# Tuning a minibinder against an Atribacterota zinc-finger domain protein

The surface this binder covers is mostly helical: a long stretch of leucine, isoleucine, valine and phenylalanine side chains, bordered by charged and polar groups. It belongs to a putative zinc-finger domain-containing protein from Atribacterota, and the sequence used may be a single domain of that protein.

Target sequence: MDCKEAVEKLYLYLDGEILTPQERKDFEEHLRICRKCCEKFDFEKNLLNLIKSNCLDTPLPATLVNKVLTVINSF

Starting minibinder, 86 residues: SSERRAKAALVLLNIAAKFIEEAPLSEEAKSLIRRYKTEVENHPEEMSAEKLGRTVQLFLQVYSAFVKNGEDDKAERMEDLLDEAV

Binder helix 1 lies against the target's Val68, Val71 and Phe75, while helix 2 covers its Phe43, Leu47 and Leu50. Helix 3 runs from target Asp15 past Ile51 to Leu64, and helix 4 meets target Lys67.

All structures and binding outcomes here are computed, not measured. Each variant changes binder residues in the working design, the best so far, and replaces it only if predicted to bind better.

## Pro24Ala, Arg54Glu and Asp83Glu

What Pro24Ala, Arg54Glu and Asp83Glu do to predicted binding is weaken it. In the starting design, binder Arg54 on helix 3 forms a salt bridge with target Asp15 and rests on target Ile51. Binder Asp83 pairs with target Lys67, and the binder's loop residue Pro24 has no lasting contact.

The variant cannot be placed reliably on the target. Repulsion between the new Glu54 and target Asp15 is a plausible cause, but the changes are not tested apart here.

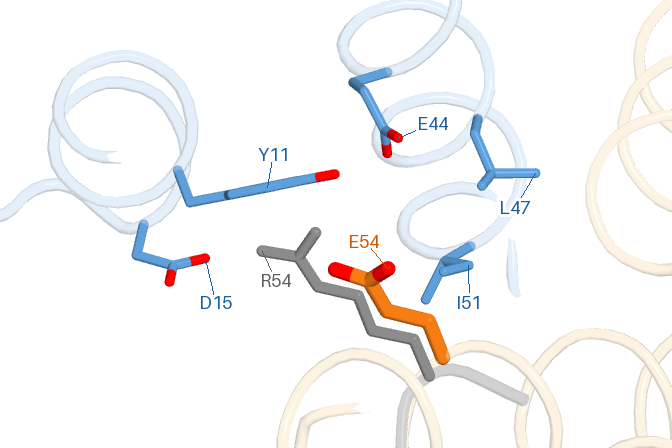
Arg54Glu laid onto the earlier design's pose, with the old side chain gray, the new one orange, and target residues including Asp15 and Ile51 blue. Each close-up shows one of several predicted models, with close polar atoms joined by dashes; the text goes by what most predictions agree on, which may be fewer bonds.

## Glu39Tyr

Consider Glu39Tyr, which tends to worsen modelled binding. On binder helix 2, Glu39 pairs with target Lys40 and leans on target Phe43, although it also sits near the target's acidic Glu44. With tyrosine, no dependable complex emerges. The salt bridge may be worth more than the nearby repulsion costs, or the ring may not fit.

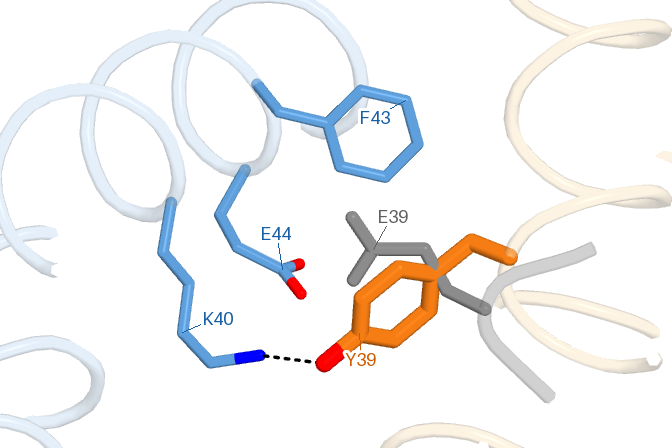
Glu39Tyr beside target Lys40, Phe43 and Glu44.

## Glu50Lys

Relative to the working design, Glu50Lys is predicted to bind far better. Binder Glu50, on helix 3, holds a negative charge close to target Asp15. Lysine instead lies against that aspartate and hydrogen-bonds to its backbone. Elsewhere, binder Ala8 reaches target Ile72, and binder Glu46 settles on target Tyr11 while drawing near the like-charged target Glu44.

Relief of the repulsion at target Asp15 is the likely explanation. Glu50Lys joins the working design.

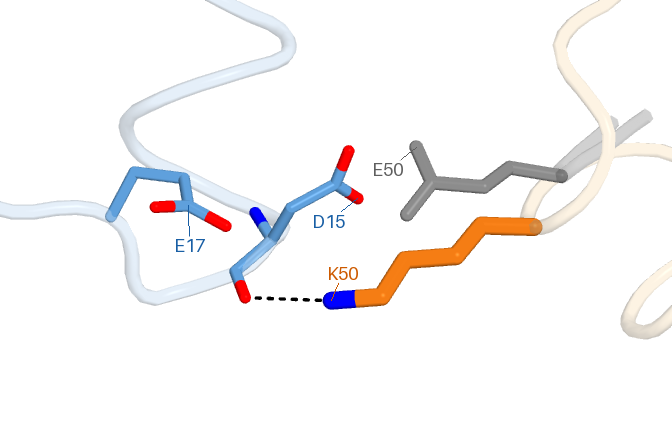
Glu50Lys beside target Asp15 and Glu17.

## Arg4Tyr, Ala8Glu and Asp83Leu

Computed against the working design, Arg4Tyr with Ala8Glu and Asp83Leu comes out negative for binding. On helix 1, Tyr4 still touches target Phe75, and Glu8 still meets target Ile72 and Phe75, but it brings a charge to that nonpolar patch. On helix 4, Leu83 gives up the salt bridge and only grazes target Lys67. Binder Lys7 and Leu12 also lose their contacts.

Either the misplaced charge or the lost ion pair could explain the decline.

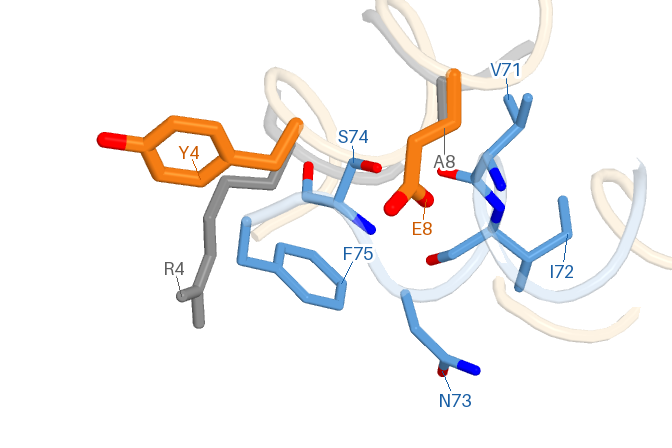
Ala8Glu and Arg4Tyr against the target stretch from Val71 to Phe75.

## Glu46Arg

What Glu46Arg does to predicted binding is weaken it greatly. From the loop before helix 3, binder Glu46 touches the target's Val7 and Tyr11, hydrogen-bonds to that tyrosine and forms a salt bridge with target Lys40. Arginine keeps no stable contact, and the other losses include the hydrogen bond from binder Lys51 to target Tyr11.

Reversing the charge probably turns attraction to target Lys40 into repulsion and unsettles the surrounding polar network.

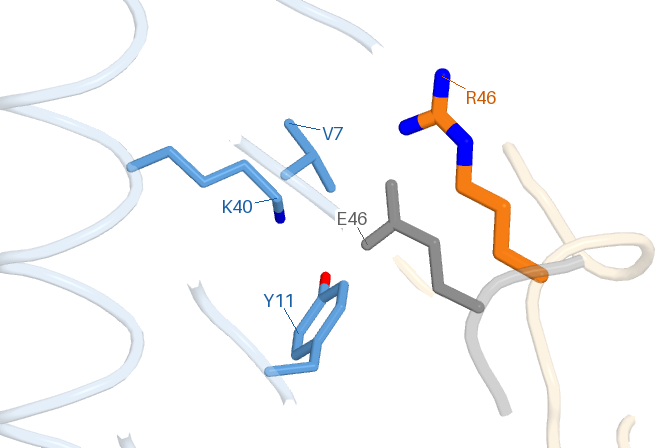
Glu46Arg with target Val7, Tyr11 and Lys40.

## Leu60Phe

Consider Leu60Phe, which tends to leave predicted binding alone. The binder's Leu60, on helix 3, sits against the target's Leu56, Leu60 and Leu64. Phenylalanine keeps these partners and extends to target Val65 and Val68. Binder Glu79 gains a hydrogen bond to target Thr63, while binder Ser64 loses one to target Thr58.

The gains and losses may cancel, so broader contact need not mean a better design. Leucine stays.

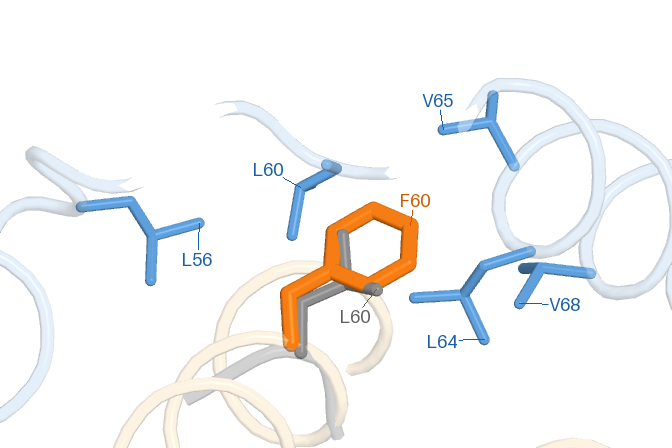
Leu60Phe among target Leu56, Leu60, Leu64, Val65 and Val68.

## Ala8Ile, Ala29Val and Lys68Ser

Relative to the working design, the variant with Ala8Ile, Ala29Val and Lys68Ser is expected to bind far worse. The larger side chains keep the alanines' partners: target Ile72 and Phe75 for Ile8, and target Leu50 for Val29 on helix 2. On helix 3, serine loses the lysine's salt bridge to target Asp57 and scarcely reaches target Thr58.

Despite some new contacts elsewhere, binder Lys7, Leu12 and Leu52 come away from target Phe75, Val68 and Ile72, respectively. Added bulk may wedge the surfaces apart, but its effect cannot be separated from that of the lost salt bridge.

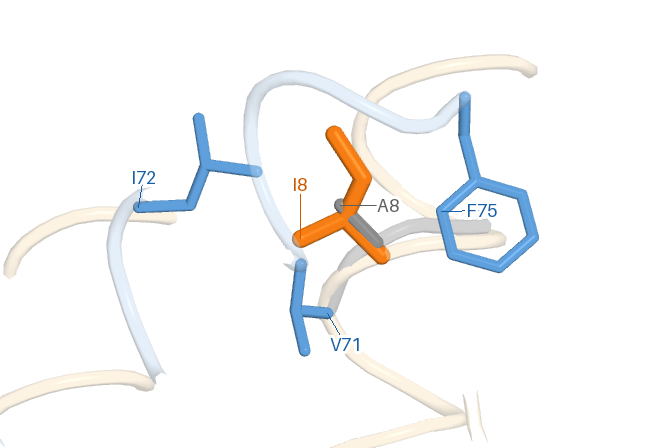
Ala8Ile facing target Val71, Ile72 and Phe75.

## Ala29Val, Leu60Ile and Tyr63Val

The computed outcome for Ala29Val, Leu60Ile and Tyr63Val is negative for binding. Binder Val29 again touches target Leu50. On helix 3, Ile60 keeps only target Leu56 from the leucine cluster, and Val63 holds target Leu64 but loses the tyrosine's contact with target Leu60. Binder Ser64 also loses its hydrogen bond to target Thr58.

Thinner packing may be responsible. All the new side chains also branch at the beta carbon, which tends to suit helices less well than alanine or leucine does.

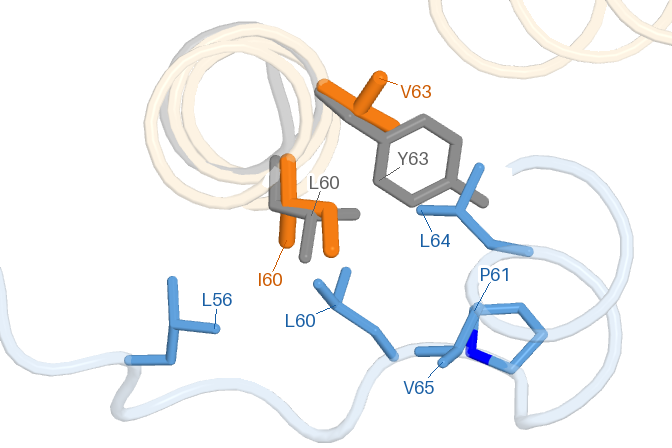
Leu60Ile and Tyr63Val near target Leu56, Leu60 and Leu64.

## Gln61Ile

What Gln61Ile does to modelled binding is leave it about as it is. Binder Gln61, on helix 3, hydrogen-bonds to the backbone of target Ile51. Isoleucine exchanges that bond for packing against the target's Leu50, Ile51, Asn54 and Cys55. The trade appears roughly even, and the change is not kept from this variant.

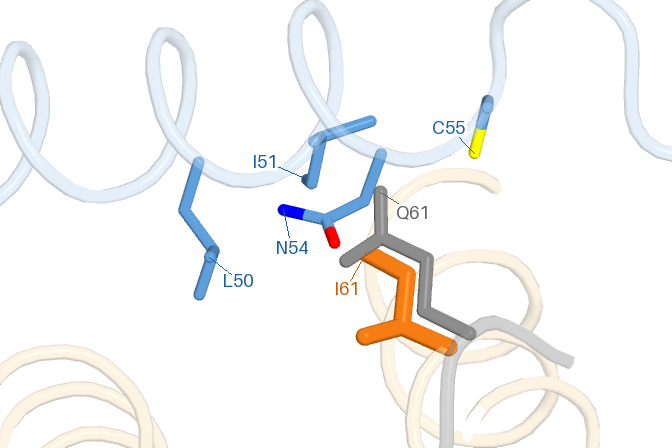
Gln61Ile with target Leu50, Ile51, Asn54 and Cys55.

## Lys51Arg

Consider Lys51Arg, which tends to improve predicted binding. At this helix 3 position, both side chains lie against target Tyr11, hydrogen-bond to it and pair with target Glu44, so the contacts do not explain the gain. Arginine's flat guanidinium group may simply fit better between an aromatic ring and a carboxylate. The working design now carries Glu50Lys and Lys51Arg.

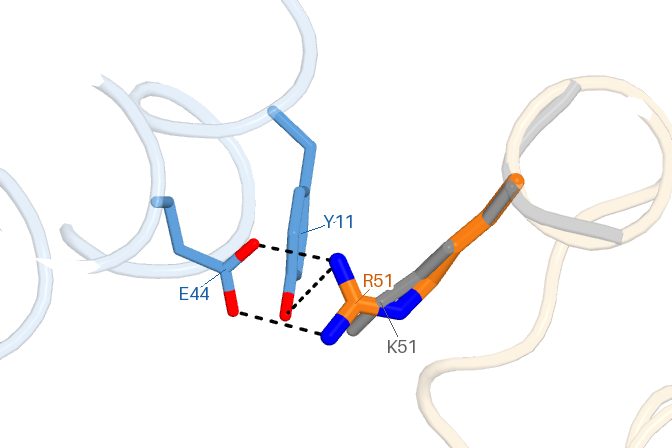
Lys51Arg beside target Tyr11 and Glu44.

## Leu58Arg, Gln61Glu and Leu82Gln

Relative to the working design, the combination of Leu58Arg, Gln61Glu and Leu82Gln is predicted to bind far worse. Beforehand, Leu58 on helix 3 rests on target Ile51, Leu82 on helix 4 meets target Lys67 and Val68, and binder Gln61 hydrogen-bonds to the target backbone at Ile51 and Asn54.

The variant has no trustworthy bound structure. It probably suffers from putting charged or polar groups on a nonpolar surface, and glutamate cannot donate hydrogen bonds as glutamine does. No single change can be blamed.

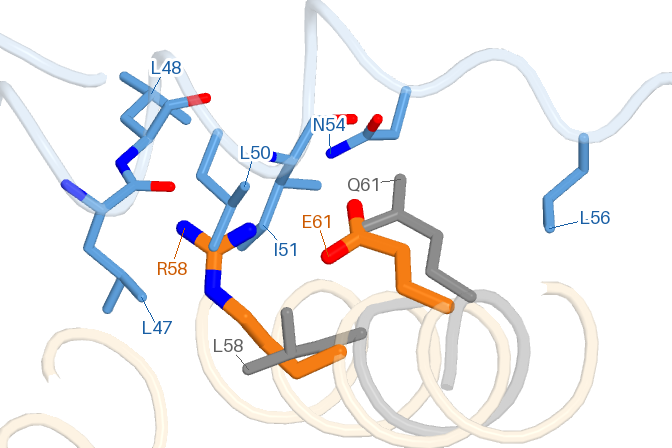
Gln61Glu and Leu58Arg laid onto the earlier design's pose, near target Leu47, Leu50, Ile51 and Asn54.

## Tyr36Phe, Arg54Lys and Gln61Ile

Computed against the working design, Tyr36Phe with Arg54Lys and Gln61Ile comes out positive for binding. On helix 2, Phe36 covers target Phe43 and Leu47 as tyrosine does, without the hydroxyl. Binder Lys54 keeps the salt bridge to target Asp15 and the contact with target Leu48, and adds target Ile51. Binder Ile61 drops the backbone hydrogen bonds and nestles against target Leu50, Ile51 and Asn54.

Binder Ile33 and Leu58 also gain contacts, suggesting a snugger nonpolar center. Gln61Ile alone makes little difference in the earlier background, so the credit goes to the set. All three enter the working design.

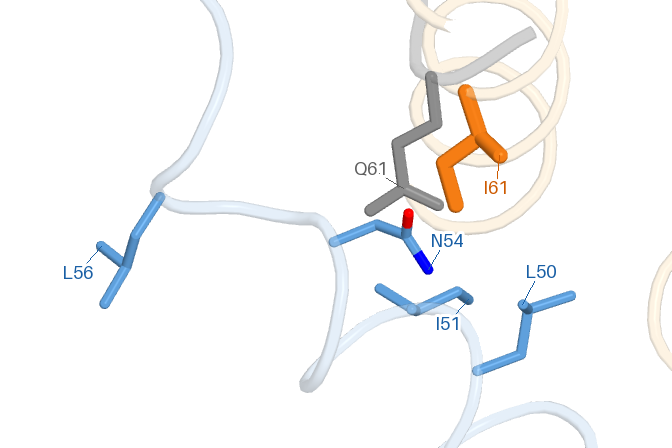
Gln61Ile among target Leu50, Ile51, Asn54 and Leu56.

## Leu12Met, Phe59Ile and Leu60Ala

Together, Leu12Met, Phe59Ile and Leu60Ala leave predicted binding much as it is. On helix 1, Met12 keeps target Val68 and adds target Ile72. On helix 3, Ile59 loses the phenylalanine's hold on target Val68, and Ala60 retains target Leu60 but not Leu64. Methionine's reach may offset the smaller side chains, or those contacts may matter little. The set is not kept.

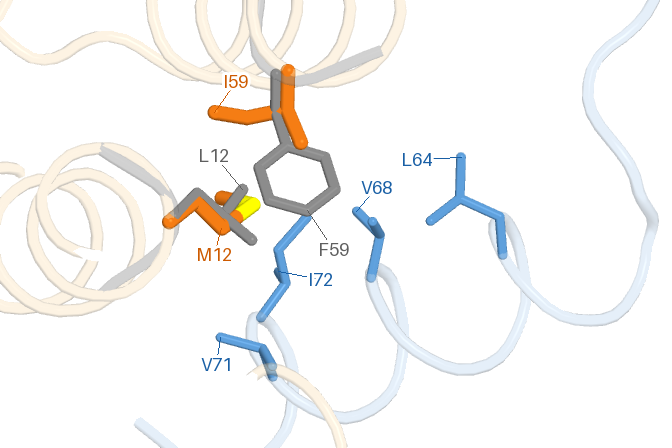
Leu12Met and Phe59Ile with target Leu64, Val68, Val71 and Ile72.

## Glu79Leu

Consider Glu79Leu, which has little effect on computed binding. Binder Glu79, on helix 4, hydrogen-bonds to target Thr63 and pairs with target Lys67. Leucine loses both interactions but still lies against target Leu64 and Lys67. Those polar bonds may barely repay the cost of shedding water. Glutamate remains.

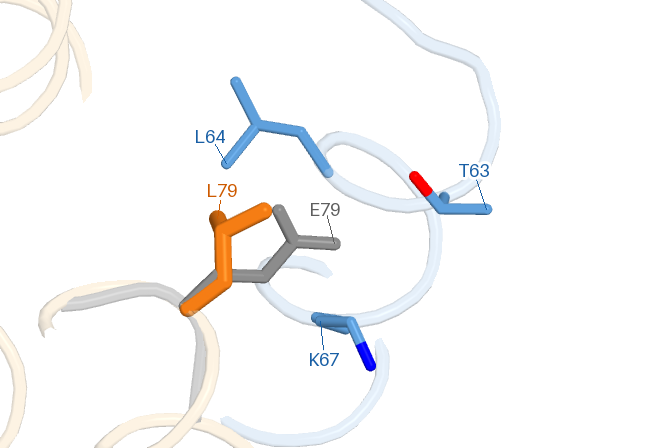
Glu79Leu beside target Thr63, Leu64 and Lys67.

## Asp83Glu

Relative to the working design, Asp83Glu is expected to bind about the same. Either acid on helix 4 touches target Lys67 and forms a salt bridge with it, so the extra length seems unimportant. Aspartate stays. The result also hints that this change is not what hurts the first variant.

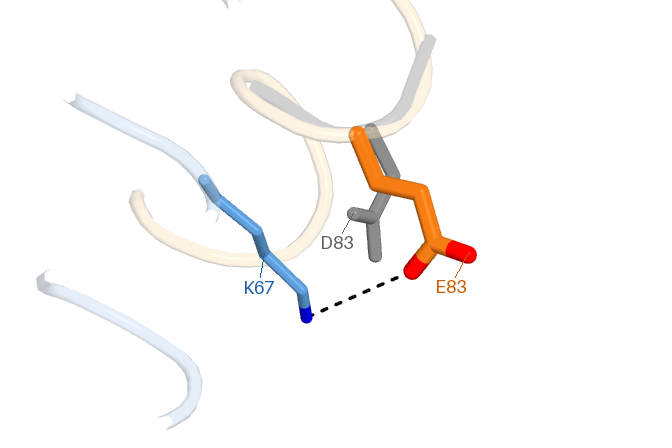
Asp83Glu next to target Lys67.

## Lys50Val

The computed outcome for Lys50Val is flat for binding. In the working design, binder Lys50 rests against target Asp15, which valine hardly reaches. Because a small neutral residue does about as well, the large predicted gain from Glu50Lys probably comes from removing the acid more than from adding a positive charge. Lysine is retained.

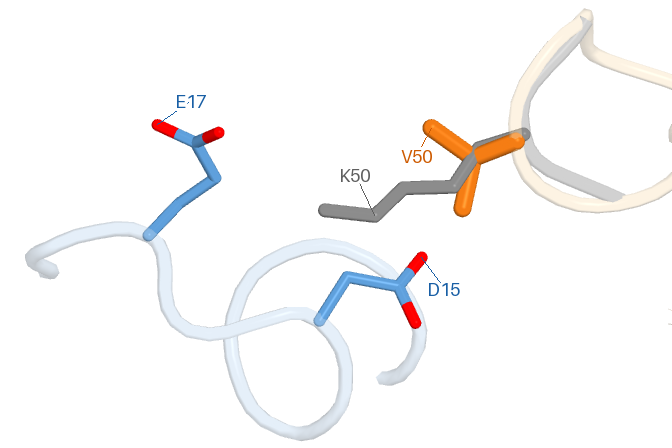
Lys50Val near target Asp15 and Glu17.

## Arg4Leu, Phe36Tyr and Gln57Met

What Arg4Leu, Phe36Tyr and Gln57Met do to predicted binding is leave it about unchanged. Each keeps its partners: target Phe75 for Leu4, target Phe43 and Leu47 for Tyr36, and target Ile51 for Met57 on helix 3. These positions seem tolerant as long as the packing survives, though opposing effects could be hidden. None is carried forward.

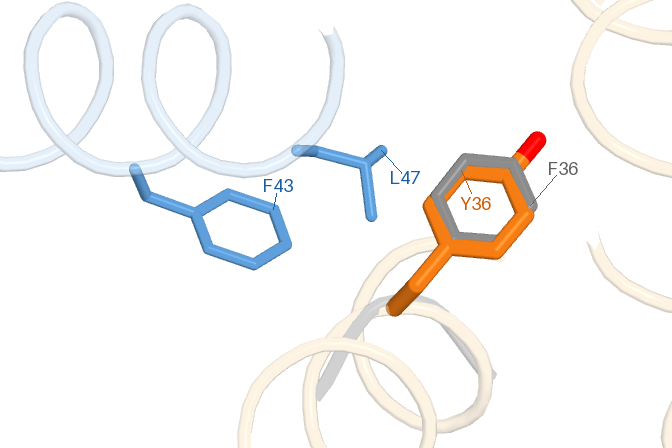
Phe36Tyr against target Phe43 and Leu47.

## Arg51Lys

Consider Arg51Lys, which tends to worsen modelled binding. Binder Arg51 engages target Tyr11 and Glu44, whereas lysine now makes no lasting contact. Binder Glu46 also loses its hold on target Tyr11, and new salt bridges from binder Lys50 and Lys54 apparently do not compensate. The result agrees with Lys51Arg and suggests that arginine better supports the network around the tyrosine, so arginine stays.

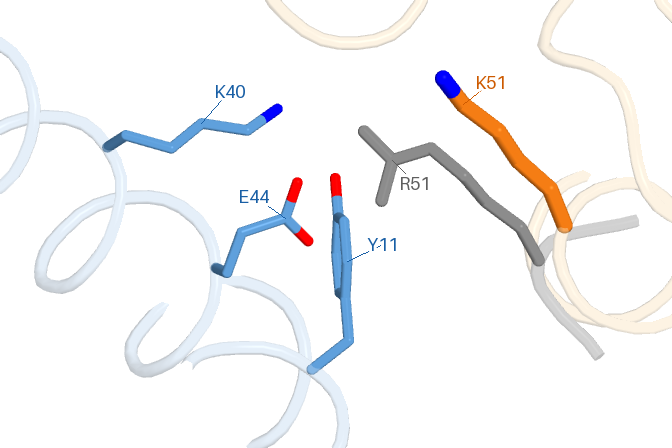
Arg51Lys with target Tyr11, Lys40 and Glu44.

## The resulting design

The best design overall carries Tyr36Phe, Glu50Lys, Lys51Arg, Arg54Lys and Gln61Ile. It is predicted to bind far better than the start, and its interface is modelled with confidence.

Final sequence: SSERRAKAALVLLNIAAKFIEEAPLSEEAKSLIRRFKTEVENHPEEMSAKRLGKTVQLFLIVYSAFVKNGEDDKAERMEDLLDEAV

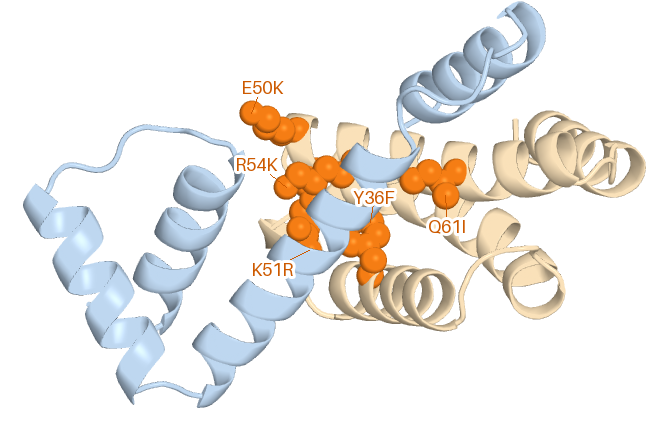
The whole final complex, with the target pale blue, the binder pale orange, and side chains that differ from the start as orange spheres.

## What this target wants from a binder

The clearest predicted preferences lie around the target's Tyr11, Asp15, Lys40 and Glu44. Single changes favor glutamate at binder positions 39 and 46, arginine over lysine at 51, and lysine or valine over glutamate at 50.

Less directly, the combined changes favor a positive charge at binder position 54 and a nonpolar center over target Phe43, Leu47, Leu50 and Ile51. That center takes an aromatic ring at binder position 36, leucine at 58 and, alongside its companion changes, isoleucine at 61. They also support keeping the binder's small Ala8 and Ala29, its Tyr63, Lys68 and Leu82, and an acid at 83. Binder positions 4, 12, 57, 59, 60 and 79 accept some substitutions without predicted gain.

The predictions disfavor an acid facing target Asp15 and arginine at binder position 46. With less certainty, they also disfavor charge or bulk at binder position 8 and charged groups over the target's nonpolar center.